# Redesigning a minibinder against a SecDF P1 head subdomain-containing protein

The target was a SecDF P1 head subdomain-containing protein from Celeribacter, possibly a single domain of it.

Target sequence: MRSLFPFLFVAVLSGCTPSKPAVSFVAKDTTSLVVYSDQIKSAKLLSPEDQYTNDTHYVISITLDDEAAQEFASFSQDRVGETIDVRVCGATVVSPYLQSAIYGGMFQMTAPDQDEAKRMRSILLGKVECPQH

Starting 69-residue minibinder: MDILAEGRALVRRLAPDGDEDRYEIKPSRDGGNYSVAVYRKEDADDPRKALAVISYSANSKRLVIFYVR

The predicted pose of the binder on its target:
């Protein structure tokens, strides 16, 4: 039953369009984990009172949903003692050294200024497209 | 960048009344990438029980903080 209504039934399949990639983690062996914007439970600019860093003024706190947190737990568990790349819009924004597996699905990244922090937050939440050229 | 200072700052946040002695900071390095893991002292021999990992990437000059649980 796939004859003249493939467009209607393709619309059902097309209704499964994946959300935008938000952040990816890439290992040295090129294995990657892509987290999509609909898997970001929250992305927040921290106030100074909530920051844990000694010197940083602009911190983005990211919480993954449970599924993405479990995927990152598995990804990180296999890669303790390695440096991975964290990428946004295909560009590496930080390359952390993993001293431990990460199970909680919560992490924070610094930004050099408030405008970059706001832009990165908006990209992570899928509110703004990645820049092109 | 003083990654141990970042670890101590996190410990002070976790232990507001001087209970800093209940925590241990384990530094590590891979080339120009530095990290510290923060543990409760009773858990410091088990990397799965770290509370947080703070990493500094020399290439980007950014910190990232992973909360382990």
């Amino acid at each position: 039953m796939r004859s003249l209504f493939p467009f209607l039934f393709v619309a059902v399949l097309s209704g499964c369009t994946p959300s935008k990639p938000a952040v990816s983690f890439v290992a040295k062996d090129t294995t990657s984990l892509v987290v999509y914007s609909d898997q970001i439970k929250s992305a927040k600019l921290l106030s100074p009172e909530d920051q844990y860093t000694n010197d940083t003024h602009y911190v983005i706190s990211i919480t993954l949903d449970d599924e993405a947190a479990q995927e990152f737990a598995s990804f990180s568990q296999d890669r303790v003692g390695e440096t991975i790349d964290v990428r946004v819009c295909g560009a590496t924004v930080v390359s952390p050294y993993l001293q431990s597996a990460i199970y909680g699905g919560m992490f924070q990244m610094t930004a050099p200024d408030q405008d970059e922090a706001k832009r990165m937050r908006s990209i992570l939440l899928g509110k703004v497209e990645c820049p092109q050229h | 960048m003083d990654i141990l200072a970042e670890g101590r700052a996190l410990v002070r946040r976790l232990a507001p009344d001087g209970d800093e002695d209940r925590y241990e900071i384990k530094p590590s390095r891979d080339g120009g990438n530095y990290s510290v893991a923060v543990y409760r002292k009773e858990d410091a021999d088990d990397p799965r029980k770290a509370l947080a990992v703070i990493s500094y990437s020399a290439n980007s000059k950014r910190l990232v903080i992973f909360y382990v649980r």

The site comprised two target strands, around V94 and F107, the loop between them, and a patch near Y52. The binder's fourth strand paired with target residues 106 to 110, while its first helix faced the patch.

All structures and outcomes here were predicted by computer, and none came from an experiment. Each step modified the running best, and substitutions were carried forward only where stated.

## Step 1: V64I and Y67F

Versus the starting design, the V64I/Y67F variant was predicted to be the stronger binder. I64 brought an extra carbon to the same hydrophobic target residues, V94, P96, F107 and M109. On the same strand, F67 gave up a hydrogen bond to target Q108 but reached Y52. Either may have improved packing, and both were kept.

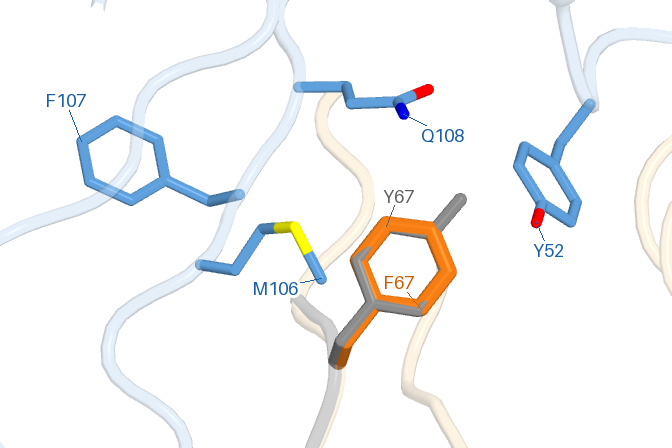
Y67F, with the old side chain gray, the new one orange, and target Y52, M106, F107 and Q108 blue. The close-ups each come from a single predicted structure, whose polar contacts are dashed; the text follows the consensus of the predictions, so the two can differ.

## Step 2: R62E and L63A

With R62E and L63A, the modelled grip weakened. In the fourth strand, R62 had formed a salt bridge with target E116 and lain against V93 and V94. Glutamate lost these contacts, a plausible cause, while A63 preserved the backbone bonds to target T110.

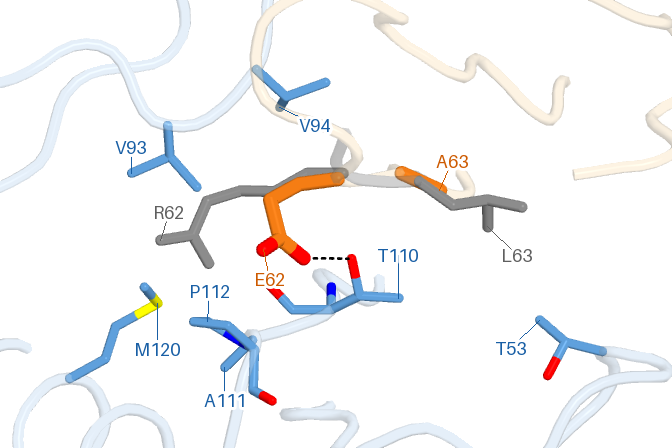
R62E and L63A with target V93, V94, T110 and A111.

## Step 3: R13L and F66A

The prediction for R13L and F66A was that binding fell sharply. The F66 ring had nestled among target F72, P96, I102 and F107, whereas alanine reached only I102, probably leaving a cavity. In the helix, L13 also lost arginine's hydrogen bonds to the target backbone at E49 and Q51.

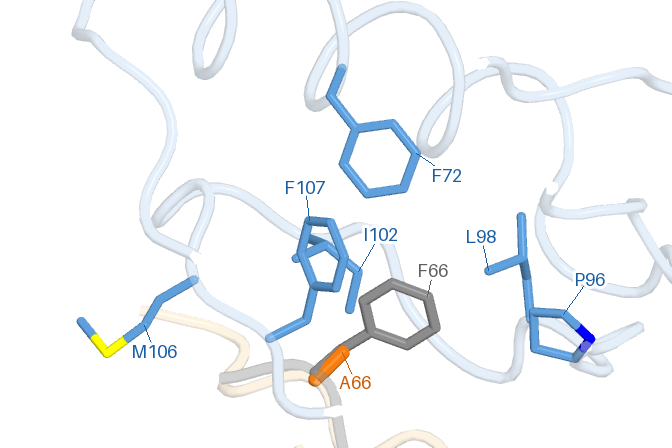
F66A with target F72, P96, I102 and F107.

## Step 4: E6M and L63N

Versus the running best, the E6M/L63N variant was predicted to bind far more weakly. In the helix, M6 still touched target T53 but lost glutamate's hydrogen bond to N54. N63 retained the backbone pairing with target T110, so these contacts did not fully explain so large a drop.

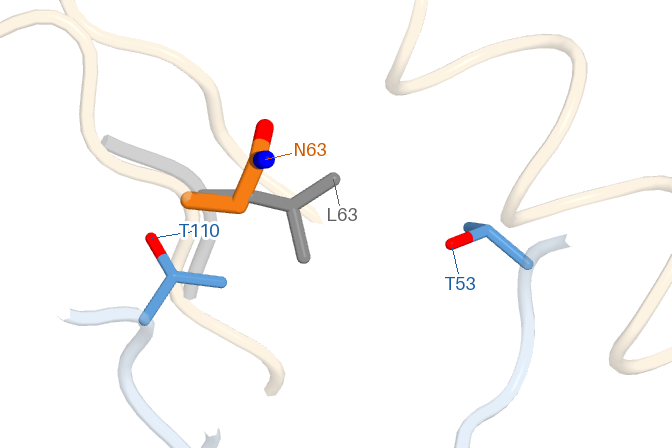
L63N with target T53 and T110.

## Step 5: L10M and V68A

With L10M and V68A, the binder was expected to grip better. M10, like leucine, rested on target Y52. Just past the fourth strand, A68 kept its backbone bonds to target Y103 and G104, but its packing shifted from Y103 to I102. The smaller residue may have let the chain settle closer. Both substitutions were carried forward.

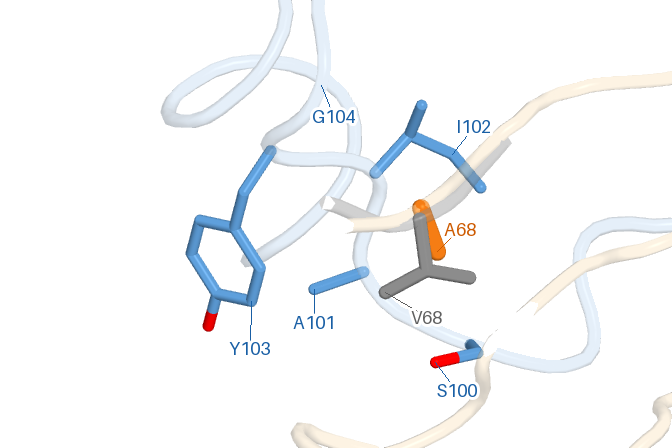
V68A with target I102, Y103 and G104.

## Step 6: S28A and S60T

For S28A and S60T, predicted binding went up. In the first strand, A28 stayed against target Y97 and Q99 without serine's hydroxyl. Loop residue T60 kept the hydrogen bond to the target's V93 backbone and added packing there, plausibly through its extra methyl group. Both joined the running best.

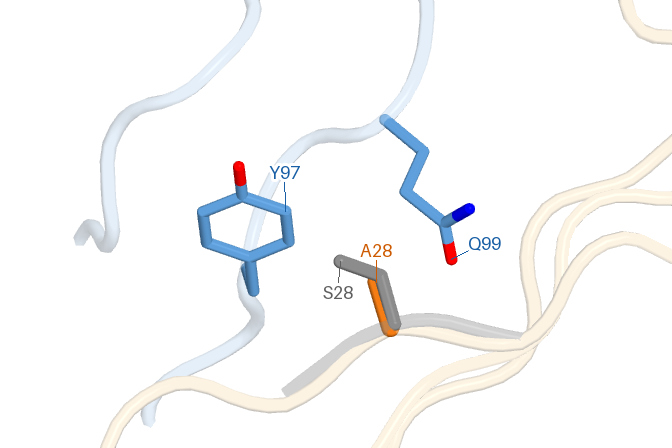
S28A with target Y97 and Q99.

## Step 7: E6R and A50F

Against the running best, the E6R/A50F variant was computed to be the weaker binder. R6 formed a salt bridge with target D55, and loop residue F50 met target S100 and I102. These gains apparently failed to repay the contacts lost from binder position 6 to target T53 and N54, and from binder V36 and A37 to target Q99.

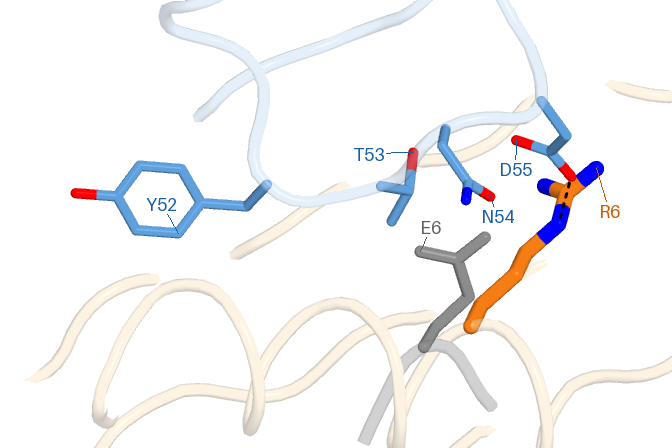
E6R with target T53, N54 and D55.

## Step 8: R62M and A68G

With R62M and A68G, the predicted grip loosened. M62 found hydrophobic partners in target M109 and M120 but could not replace arginine's hydrogen bond to the T110 backbone. G68 lacked the methyl group that had touched target I102, and may also have made the chain more flexible.

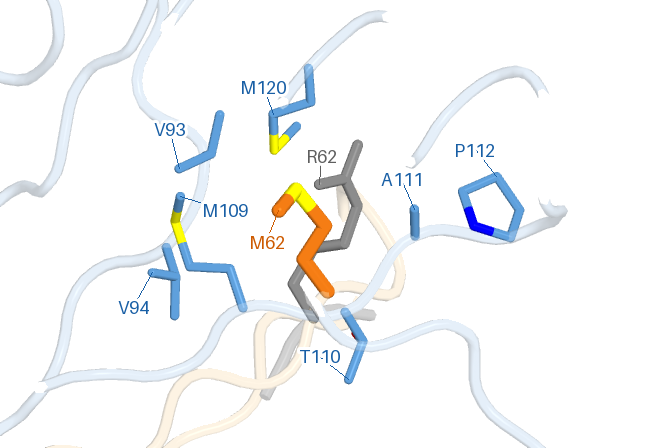
R62M with target V93, M109, T110 and M120.

## Step 9: A9G and I64D

The computed verdict on A9G and I64D was a steep fall in binding. Helix residue A9 had only grazed the target. D64, however, lost contact with target V86, P96 and F107 and placed a charge in hydrophobic surroundings, probably the greater cost.

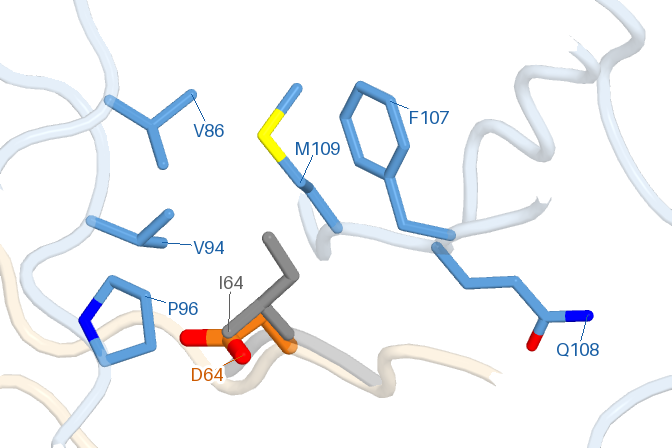
I64D with target V86, V94, P96, F107 and M109.

## Step 10: M10F and R69E

Versus the running best, the M10F/R69E variant was predicted to bind about equally well. F10 leaned on target Y52 as methionine had. The binder's last residue only brushed target Y103 and G104 with either charge, which may explain why the reversal was tolerated. Neither substitution was kept.

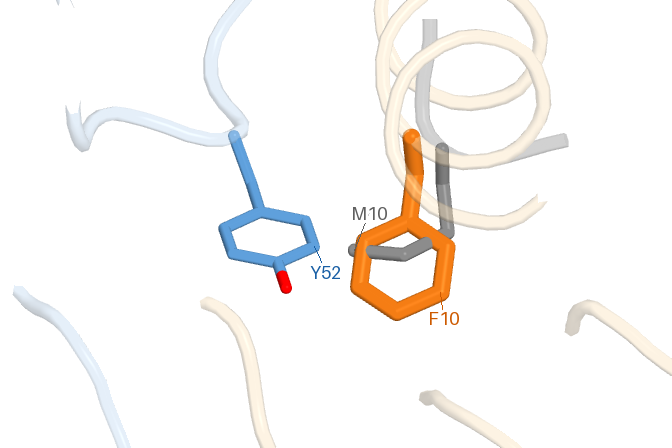
M10F with target Y52.

## Step 11: K26E and R48D

With K26E and R48D, the modelled grip stayed about the same. Binder position 26 bonded to target Q99 through its backbone, which glutamate supplied equally well. Loop residue D48 gained a hydrogen bond to target Y103 without evident net benefit, and the pair was dropped.

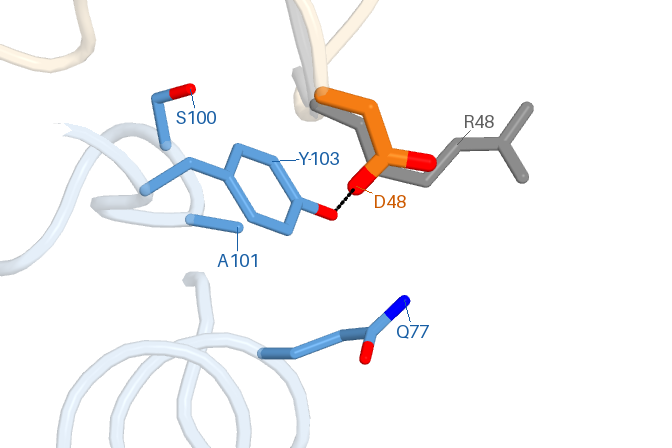
R48D with target S100 and Y103.

## Step 12: N33Q and L63I

For N33Q and L63I, predicted binding went down. In the second strand, Q33 still touched target S95. I63 kept its backbone bonds but lost leucine's packing against target T53 and T110, suggesting that a side chain branched nearer the backbone fitted less well.

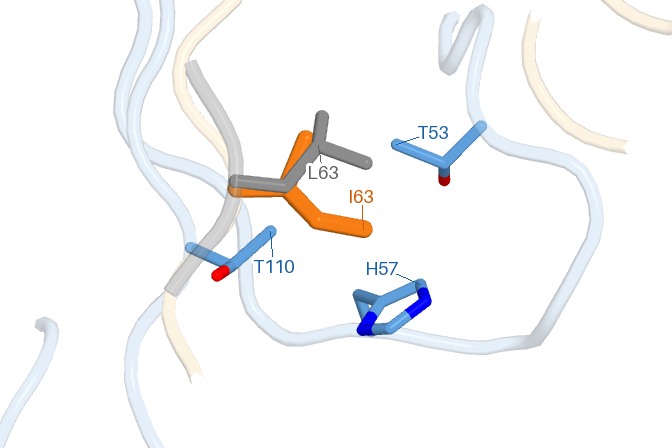
L63I with target T53, H57 and T110.

## Step 13: K26E and S55H

Compared with the running best, the K26E/S55H variant was modelled as a far weaker binder. K26E had been tolerated in step 11, which pointed toward H55 in the third strand. Histidine added hydrogen bonds to the target backbone at S95 and Y97, but binder N33 and R62 lost packing. Its bulk may have pushed the surfaces out of alignment.

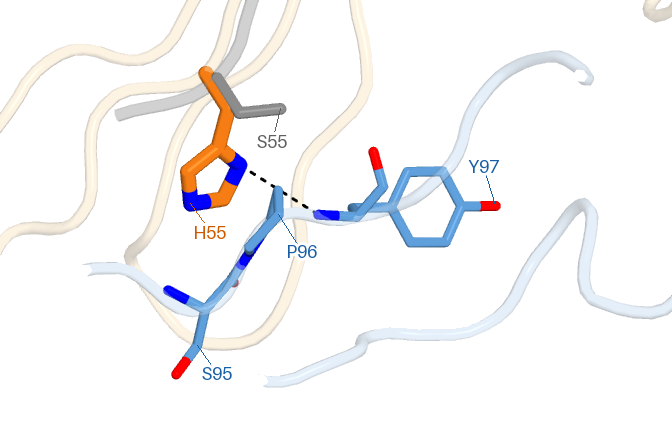
S55H with target S95, P96 and Y97.

## Step 14: T60V and R62M

With T60V and R62M, the binder was expected to grip far worse. Valine resembles threonine in shape but has no hydroxyl, and V60 lost the hydrogen bond to target V93. M62 lost its hold on target T110, A111 and P112. Removing neighbouring polar anchors together probably loosened this end of the interface.

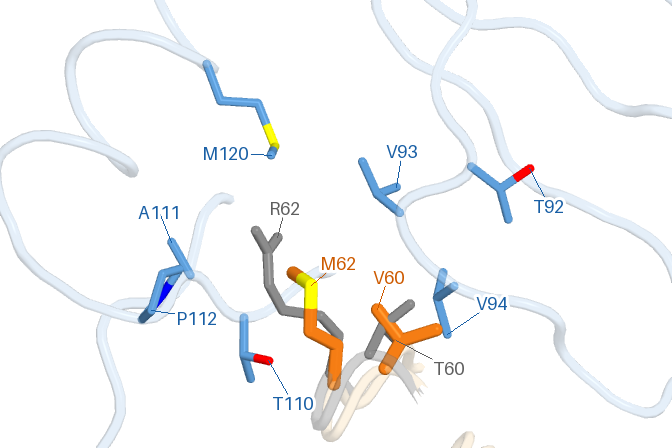
T60V and R62M with target V93, T110, A111 and P112.

## Step 15: S57T and F66L

The prediction for S57T and F66L was essentially flat binding. In the third strand, T57 preserved serine's contacts with target V94 and S95. L66 reached the same target residues as phenylalanine, suggesting that this pocket did not require an aromatic ring. The running best was unchanged.

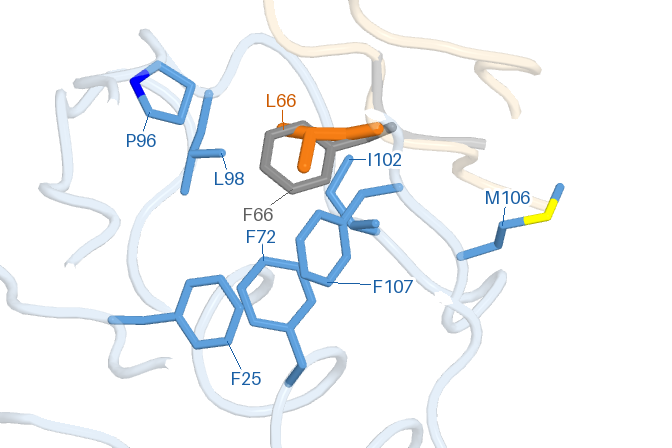
F66L with target F72, P96, I102 and F107.

## Step 16: F66M and A68L

Versus the running best, the F66M/A68L variant was predicted to bind much more weakly. Although hydrophobic, M66 no longer reached target F72 or F107. L68 gained packing against target A101 but lost the backbone bond to Y103, perhaps because its bulk displaced the chain.

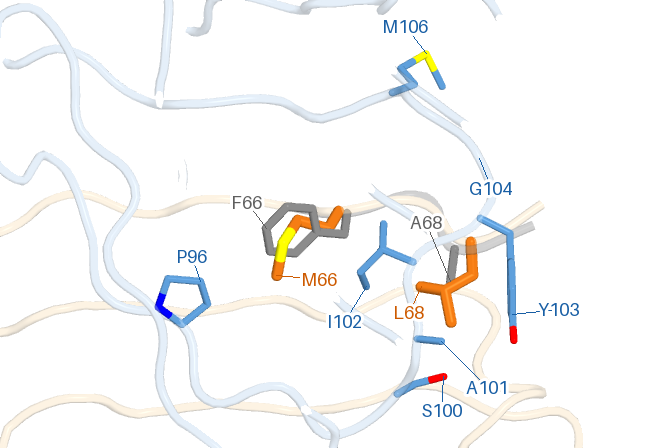
F66M and A68L with target P96, A101, I102 and Y103.

## Step 17: Y39E and F66Y

With Y39E and F66Y, the computed grip worsened. Second-strand residue Y39 had little contact to lose. Y66 left target F72, P96 and F107 and hydrogen-bonded to the Q99 backbone, as though its hydroxyl had drawn the ring out of the nonpolar pocket.

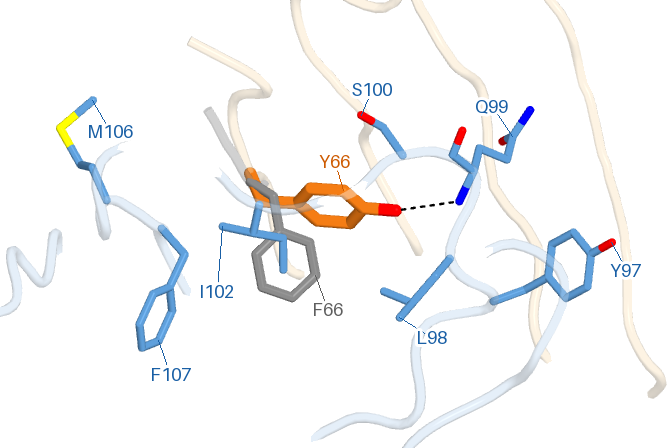
F66Y with target L98, Q99, S100 and I102.

## Step 18: N33T and R48F

For N33T and R48F, predicted binding stayed roughly level. T33 bonded to the target's S95 backbone and touched P96 and Y97, while F48 met target Q77 and A101. Why these added contacts brought no gain was unclear, and neither substitution was kept.

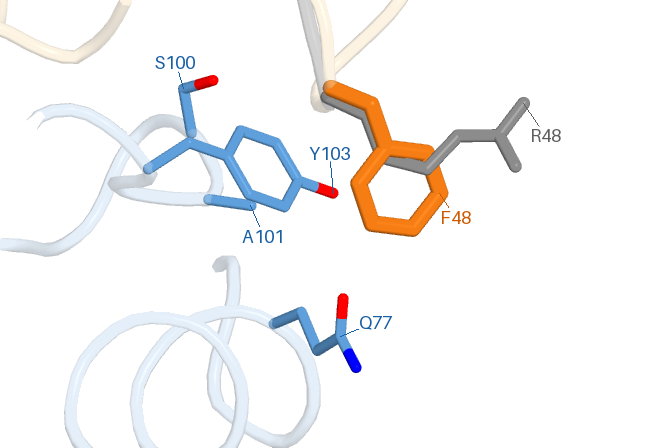
R48F with target Q77 and A101.

## The final design

The best design overall came from step 6 and carried L10M, S28A, S60T, V64I, Y67F and V68A. It was predicted to bind far better than the start, with a confidently modelled interface. Because the substitutions arrived in pairs, none could be credited alone.

Final sequence: MDILAEGRAMVRRLAPDGDEDRYEIKPARDGGNYSVAVYRKEDADDPRKALAVISYSANTKRLIIFFAR

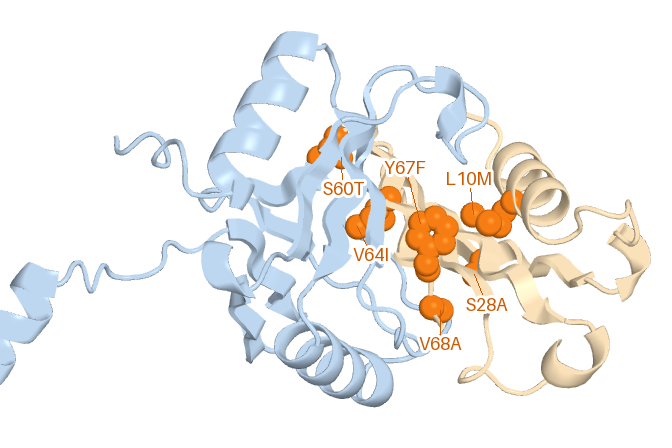
The final complex, with the target pale blue, the binder pale orange, and side chains that differ from the start as orange spheres.

## What this target wants from a binder

The predictions favored a binder strand paired with the target backbone and lined with hydrophobic side chains. Isoleucine at binder position 64 and phenylalanine or leucine at 66 covered the surface around target P96 and F107. Leucine suited position 63, and phenylalanine at 67 joined methionine or phenylalanine at 10 against target Y52.

Around this core, they favored small binder residues, with alanine at 28 and 68 and serine at 55. They also favored side chains able to hydrogen-bond to the target backbone: glutamate at 6, serine or threonine at 57, threonine at 60 and arginine at 62. Binder positions 26, 48 and 69 appeared tolerant.

Within the limits of paired substitutions, the predictions argued against aspartate at 64, any residue at 66 that lost touch with target F72 and F107, bulk at 55 or 68, glycine at 68, and replacing binder E6, R62 or L63. A new salt bridge or hydrogen bond was no guarantee of better predicted binding, particularly when established contacts were lost along with it.